The target is a metal-binding protein from Cyanophyceae, possibly a single domain of it: MSKHILFICKSCNAKSEQEHTSDPSDGTKLLNQLQILHQTWPHQADLEIREVGCLWTCSSPCAVAFSAPDKATYLFTQVPATESAKALLKFGEHYLASNDGTIPWKHFPEALQSASIAKIPSV

The starting design is a 69-residue minibinder: GEPIIEIDRNSAEFQFFIRNPDSPESLREFKPRLRRSGGPLYHILPALIFILYIRRGFDEEEVRAALAD

Modelled complex:
Amino acid sequence: MSKHILFICKSCNAKSEQEHTSDPSDGTKLLNQLQILHQTWPHQADLEIREVGCLWTCSSPCAVAFSAPDKATYLFTQVPATESAKALLKFGEHYLASNDGTIPWKHFPEALQSASIAKIPSV
Amino acid sequence: GEPIIEIDRNSAEFQFFIRNPDSPESLREFKPRLRRSGGPLYHILPALIFILYIRRGFDEEEVRAALAD
């Protein structure tokens, strides 16, 4: 139904194995917060959250991507596991409204401005 | 660093990718080209391929197997 997808790597974790704990991974922490906020988000039907096991960037947690037909794809890495879920959905509002997926830098939420960001042309 | 890394639509690697995106089997031809290129696309392209194929409805396990070395 929705053409727009926010991919999130569930398994990304910044914690070392030397700090072995029962805490959720960084990717799981972010996914859980995204799912909670998404449930009451006004644009819920237009943007799907798709958890995946790996986005092939596991050395740079957390990793997420926005993609849709005929729009640029944005890949974010080094996204903070905490306090970023609201910012991701705010970016998602701009992404949904953008005709070609281009988002002006001024519209990037502050929490995402410290991430590593790749913009890939539409396919 | 730079705020946003933009992939060049006109690069040979990207142009080859967009002309051959129809199935996970196409990835077998694509991987050797990526290894030889060594360009900026090399480091993000597995993620991009994965994202685009999943978006088209391919199974995650199938795409992951096609990308495995």

At the site, the binder's N-terminal stretch pairs with the target strand from Ile117 to Lys119, while its helices cover target Phe7, Val52 to Trp56, and Ile120 to Val123. Every structure and outcome here is computed, with no measured affinity behind it. Edits are always to the binder and are made on the running best, initially the starting design.

Where does a variant with valine in place of Ile7, lysine in place of Arg9 and leucine in place of Ile51 land relative to the running best? On par, by prediction, so nothing is kept. Val7 preserves the strand pairing, Leu51 trades target Ala65 for Val52, and Lys9 loses the hydrogen bonds to target Ser122.

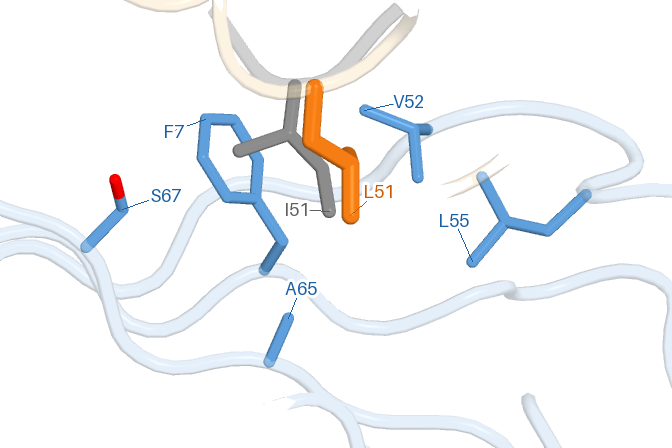
Leucine in place of Ile51 near target Phe7, Val52 and Leu55, with the old side chain gray, the new orange and the target blue. In every panel, a dashed line is a polar contact in that particular model; the discussion ignores those that don't recur across predictions.

Do phenylalanine in place of Pro3, asparagine in place of Ile54 and valine in place of Arg64 reduce binding? Yes, they are predicted to. The old residues touched target Trp105, Phe7 and Trp56, respectively. The variant has no reliable modelled placement, so the cause stays open.

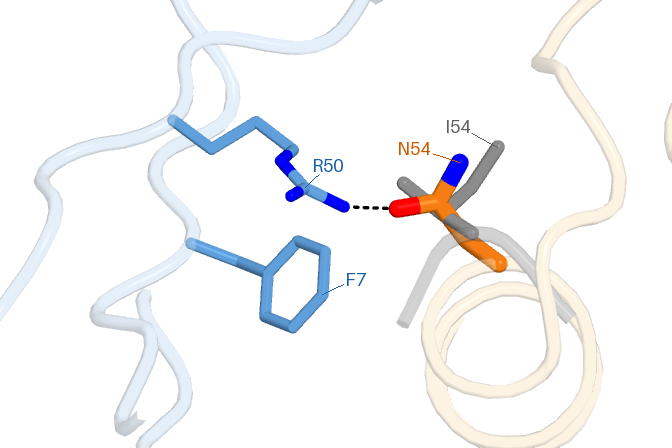
Asparagine in place of Ile54, with target Phe7 and Arg50.

If you tried tryptophan in place of Ile44, phenylalanine in place of Pro46 and methionine in place of Arg64, what would you anticipate? Essentially no predicted change, and the running best stays. Positions 46 and 64 both let go of target Trp56, but Trp44 spreads along target Ser116 to Ala118, perhaps compensating.

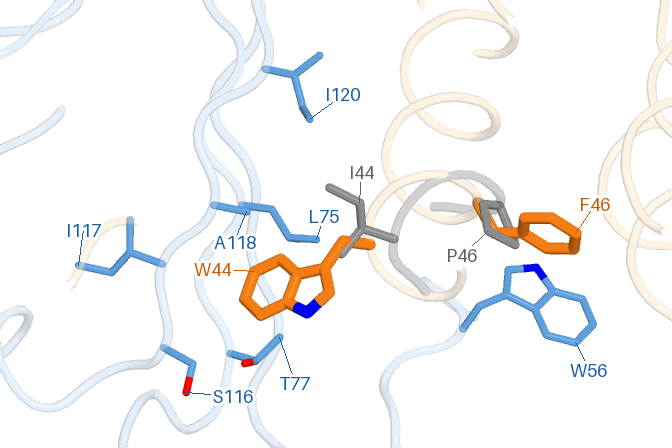
Tryptophan in place of Ile44 and phenylalanine in place of Pro46, with target Trp56, Leu75 and Ile117.

Where do tryptophan in place of Glu6, glycine in place of Ile44 and methionine in place of Ala47 leave the design? Below the running best in predicted binding. Met47 reaches target Leu55 and Leu75, but this may not repay losing Glu6's salt bridge to target Lys119 and Ile44's hydrophobic packing.

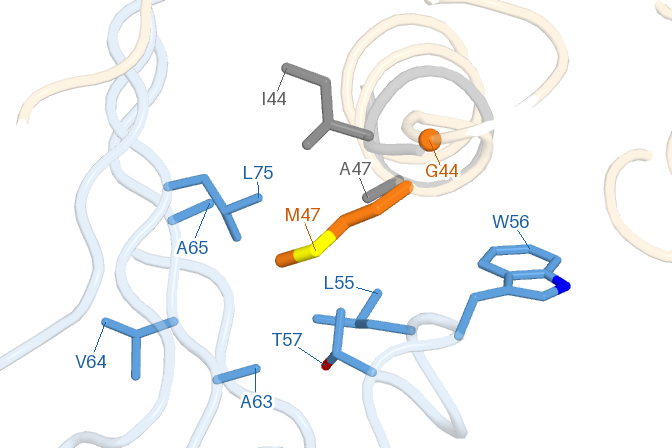
Methionine in place of Ala47 and glycine in place of Ile44, with target Leu55 and Leu75.

Do phenylalanine in place of Glu6, glutamine in place of Phe14 and valine in place of Phe50 reduce binding? Yes, sharply, by prediction. No dependable bound arrangement emerges. Removing two rings, one against target Ile120, Pro121 and Val123 and the other against Val52, Leu55 and Trp56, plausibly costs too much nonpolar contact.

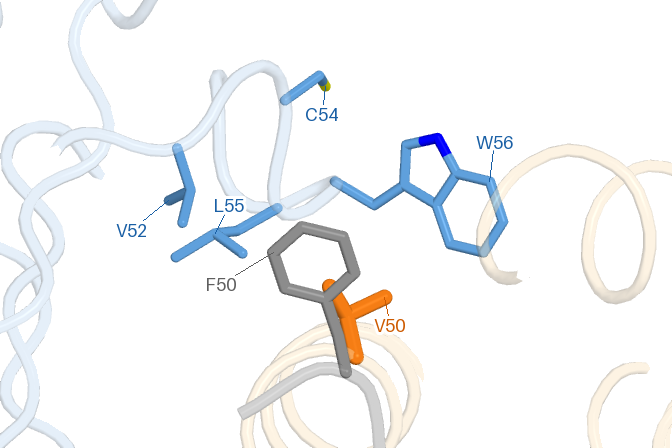
Valine in place of Phe50, with target Val52, Leu55 and Trp56.

What would you anticipate from proline in place of Glu2, threonine in place of Ile5 and asparagine in place of Arg64? A predicted improvement, and all three enter the running best. Pro2 newly rests on target Trp105, and Thr5 keeps the strand pairing while touching target Ala118. Asn64 adds a hydrogen bond to target Trp56. Any of these could contribute.

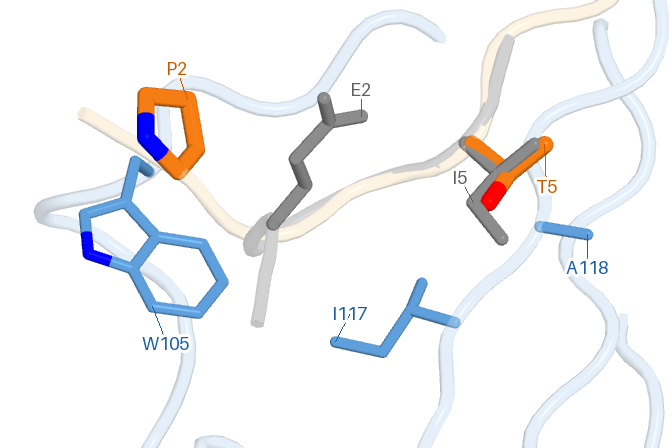
Threonine in place of Ile5 and proline in place of Glu2, with target Trp105, Ile117 and Ala118.

Where does a variant with lysine in place of Arg9, tyrosine in place of Phe14 and valine in place of Ile54 land? Below the running best, as modelled. Tyr14 gains hydrogen bonds to the target backbone at Pro121 and Ser122, while Lys9 loses those to Ser122. Val54 still meets target Phe7, though its smaller side chain may fit less well.

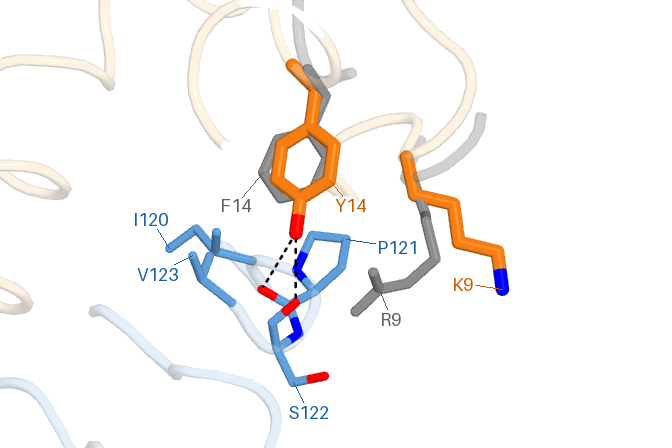
Tyrosine in place of Phe14 and lysine in place of Arg9, with target Pro121, Ser122 and Val123.

Do methionine in place of Thr5, phenylalanine in place of Arg9 and lysine in place of Asn64 reduce binding? Yes, the predicted drop is large. Met5 keeps threonine's contacts, but Phe9 leaves target Pro121 and Ser122, and Lys64 loses the hydrogen bond to target Trp56. These two losses are likelier causes.

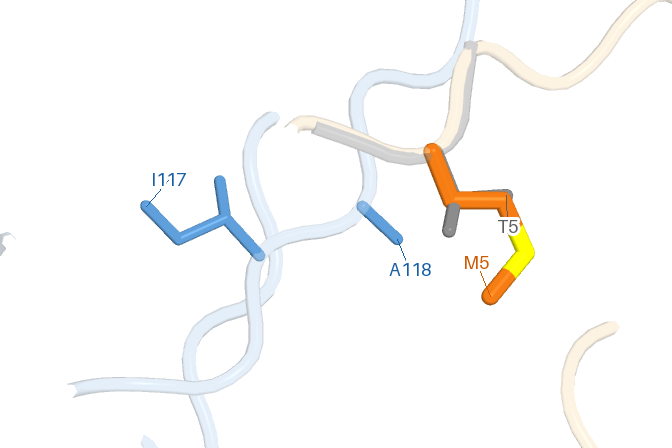
Methionine in place of Thr5, with target Ile117 and Ala118.

If you tried tyrosine in place of Ile44, alanine in place of Pro46 and tyrosine in place of Phe50, what would follow? A predicted decline. Tyr44 moves from target Ile120 to Leu75 and Ala118, while the other two keep their partners. Elsewhere, binder Arg55 swaps its hydrogen bond from target Ser67 to the Lys3 backbone. These contacts offer no clear explanation.

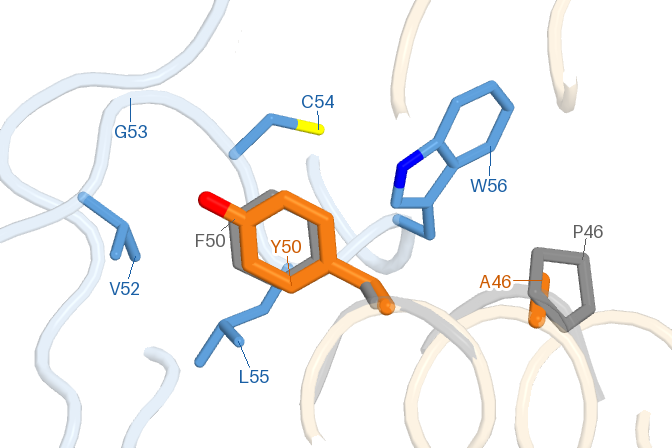
Tyrosine in place of Phe50 and alanine in place of Pro46, with target Val52, Leu55 and Trp56.

Where do alanine in place of Arg9, glutamate in place of Phe14 and arginine in place of Leu67 leave the design? Far below the running best in predicted binding. Ala9 only grazes target Pro121 and Glu14 makes no lasting contact, which probably loosens the hold on the target's tail. Arg67 still meets target Trp56.

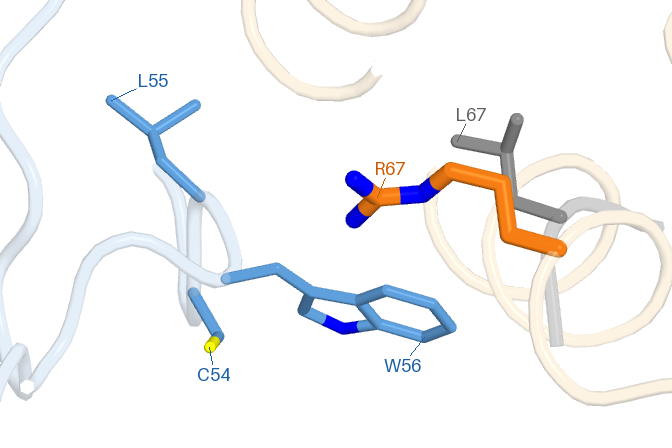
Arginine in place of Leu67, with target Leu55 and Trp56.

Do tryptophan in place of Ile7, arginine in place of Phe14 and valine in place of Ile18 reduce binding? Yes, according to the prediction. Positions 7 and 14 both lose target Pro121, and positions 14 and 18 lose Val123. Arg14's hydrogen bond to target Ser122 seems poor compensation, especially as binder Arg9 loses its own.

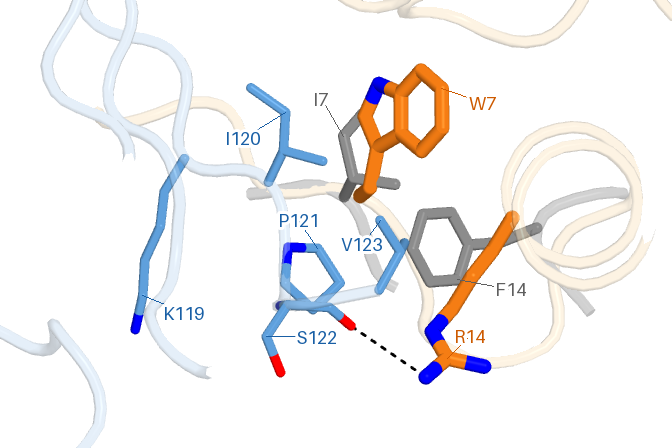
Tryptophan in place of Ile7 and arginine in place of Phe14, with target Lys119 to Val123.

What would you anticipate from serine in place of Ile44, isoleucine in place of Leu48 and valine in place of Leu67? A steep predicted decline. Ile48 and Val67 keep their partners, but Ser44 gives up target Ile120. Like glycine, serine may be too small to cover this hydrophobic patch.

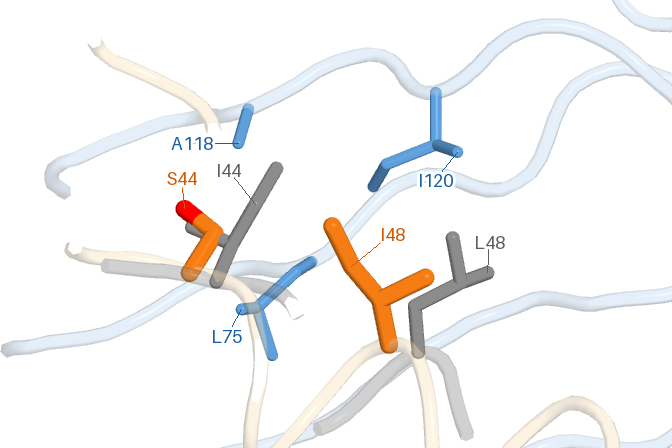
Serine in place of Ile44 and isoleucine in place of Leu48, with target Leu75, Ala118 and Ile120.

Where does a variant with methionine in place of Ile54, aspartate in place of Glu60 and valine in place of Asn64 land? Far below the running best, by prediction. Met54 stays on target Phe7. Asp60 keeps glutamate's charge but seems too short to reach target Val52 and the Gly53 backbone, and Val64 cannot hydrogen-bond to target Trp56 through its side chain.

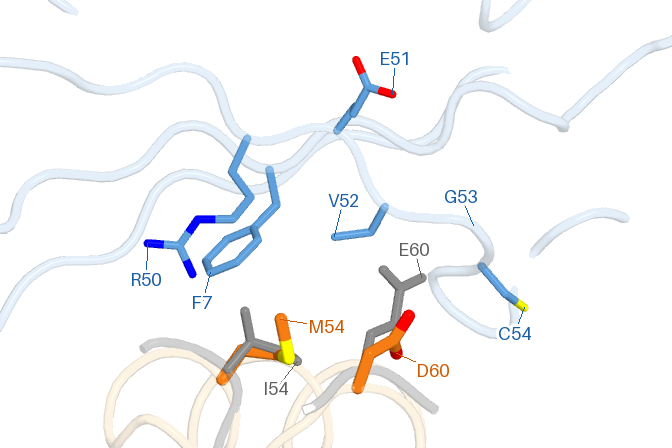
Methionine in place of Ile54 and aspartate in place of Glu60, with target Phe7, Val52 and Gly53.

Do glutamate in place of Ile4, tryptophan in place of Thr5 and isoleucine in place of Phe17 reduce binding? Yes, a loss is predicted. Trp5 keeps the strand pairing, and Phe17 had little contact to lose. Glu4 gains hydrogen bonds to target Ser116 and Ile117 but abandons Trp105 and Phe108, whose rings likely prefer a nonpolar neighbor.

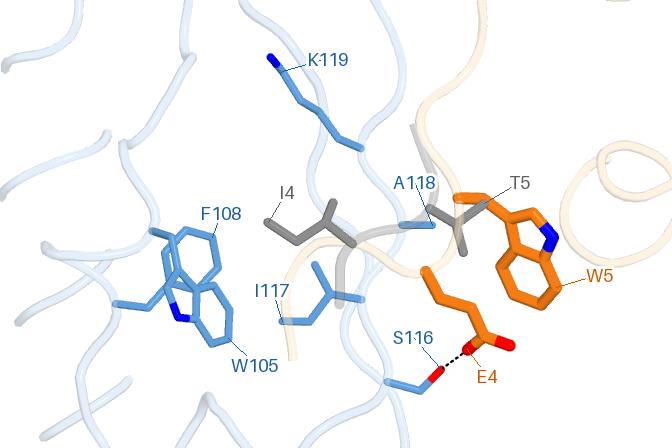
Tryptophan in place of Thr5 and glutamate in place of Ile4, with target Trp105, Phe108 and Ile117.

If you tried isoleucine in place of Pro3, leucine in place of Ile7 and histidine in place of Glu60, what would you expect? A large predicted decline. Ile3 leaves target Trp105, Leu7 loses target Pro121, and His60 drops the hydrogen bond to target Gly53. With three separate regions affected, no single edit can be blamed.

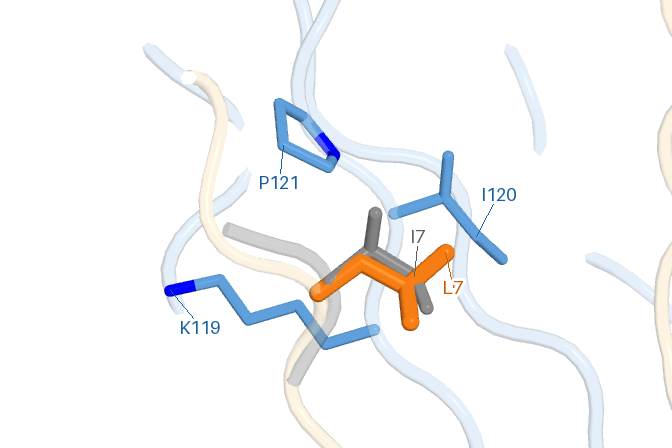
Leucine in place of Ile7, with target Lys119, Ile120 and Pro121.

Where do lysine in place of Arg9, methionine in place of Pro46 and phenylalanine in place of Leu48 leave the design? Above the running best in predicted binding, so all three carry forward. Leu48 touched only target Ile120, whereas the broader Phe48 also reaches Thr73 and Val123. Met46 stays on target Trp56. Lys9 again gives up hydrogen bonds, so better packing is the likelier explanation.

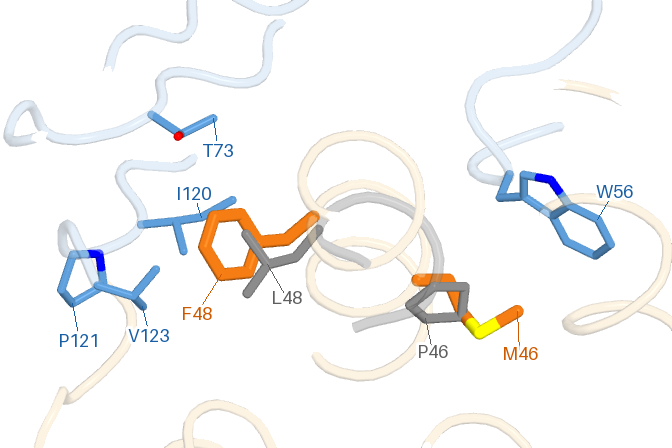
Phenylalanine in place of Leu48 and methionine in place of Pro46, with target Trp56, Thr73, Ile120 and Val123.

Do phenylalanine in place of Leu52, tyrosine in place of Glu60 and phenylalanine in place of Leu67 reduce binding? No, predicted binding holds, though the edits are not kept. The phenylalanines retain target Val123 and Trp56. Tyr60 hydrogen-bonds to the target backbone at Gly53 and Cys54, suggesting that reaching it matters more than charge.

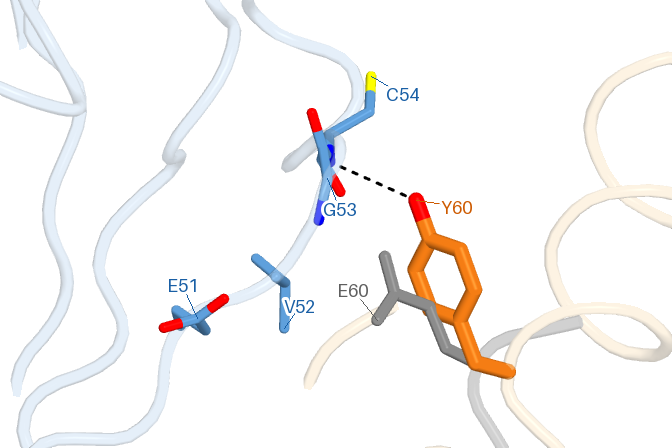
Tyrosine in place of Glu60, with target Val52, Gly53 and Cys54.

What would you anticipate from tyrosine in place of Phe14, alanine in place of Tyr53 and proline in place of Asp59? A predicted improvement, and all three join the running best. Tyr14 stays against target Pro121 and adds hydrogen bonds to the backbone from Pro121 to Val123. The other two make no stable target contact but could affect the fold. Tyr14 also appeared in an earlier decline, so any benefit seems to depend on accompanying residues.

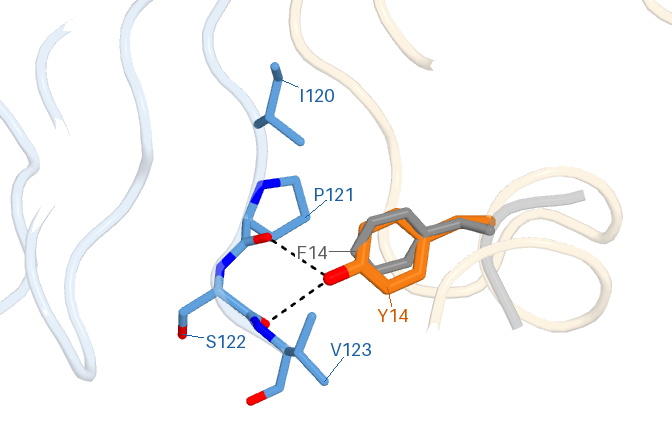
Tyrosine in place of Phe14, with target Pro121, Ser122 and Val123.

Where does a variant with isoleucine in place of Met46, glycine in place of Ile54 and valine in place of Glu60 land? Far below the running best, as computed. Ile46 keeps target Trp56, and Gly54 finds a backbone hydrogen bond to target Arg50. Losing the packing on target Phe7 and Glu60's hold on target Val52 and Gly53 probably outweighs this.

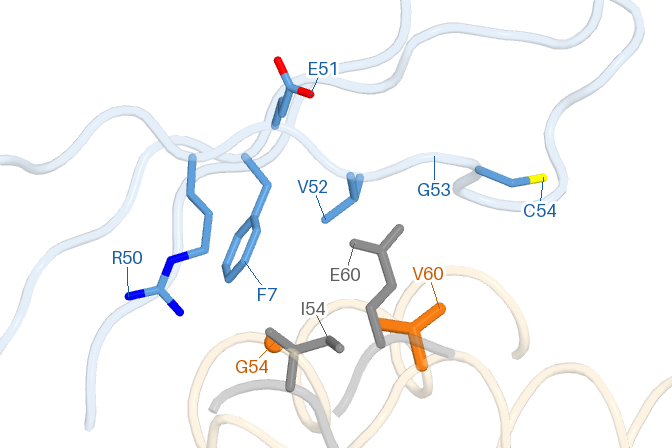
Glycine in place of Ile54 and valine in place of Glu60, with target Phe7, Val52 and Gly53.

The overall best carries Pro2, Thr5, Lys9, Tyr14, Met46, Phe48, Ala53, Pro59 and Asn64, and is predicted to bind far better than the start, with a confidently modelled interface: GPPITEIDKNSAEYQFFIRNPDSPESLREFKPRLRRSGGPLYHILMAFIFILAIRRGFPEEEVNAALAD

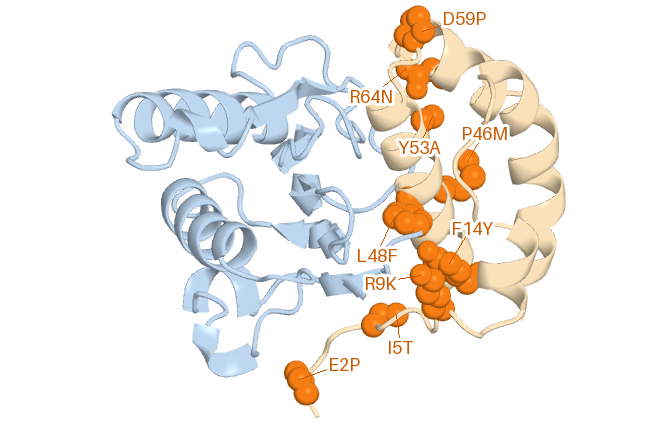
The final complex, with the target pale blue, the binder pale orange and changed side chains as orange spheres.

Although grouped edits leave individual contributions uncertain, the predictions favor a binder that pairs its backbone with target Ile117 and Lys119 through positions 5 and 7, and sets nonpolar residues at 2 to 4 against target Trp105. The target's tail suits a long basic residue at binder position 9, an aromatic ring at 14 and phenylalanine at 48. The hydrophobic center favors substantial side chains: binder Ile44 against target Ile120, Phe50 against target Val52, Leu55 and Trp56, and Ile51 and Ile54 against target Phe7. Binder position 60 appears to need a polar group that reaches the target Gly53 backbone, while target Trp56 suits asparagine at binder position 64 and nonpolar residues at 46 and 67. The predictions argue against small residues at 44, 50 or 54, charged ones at 4 or 14, and trading hydrophobic packing for an isolated hydrogen bond.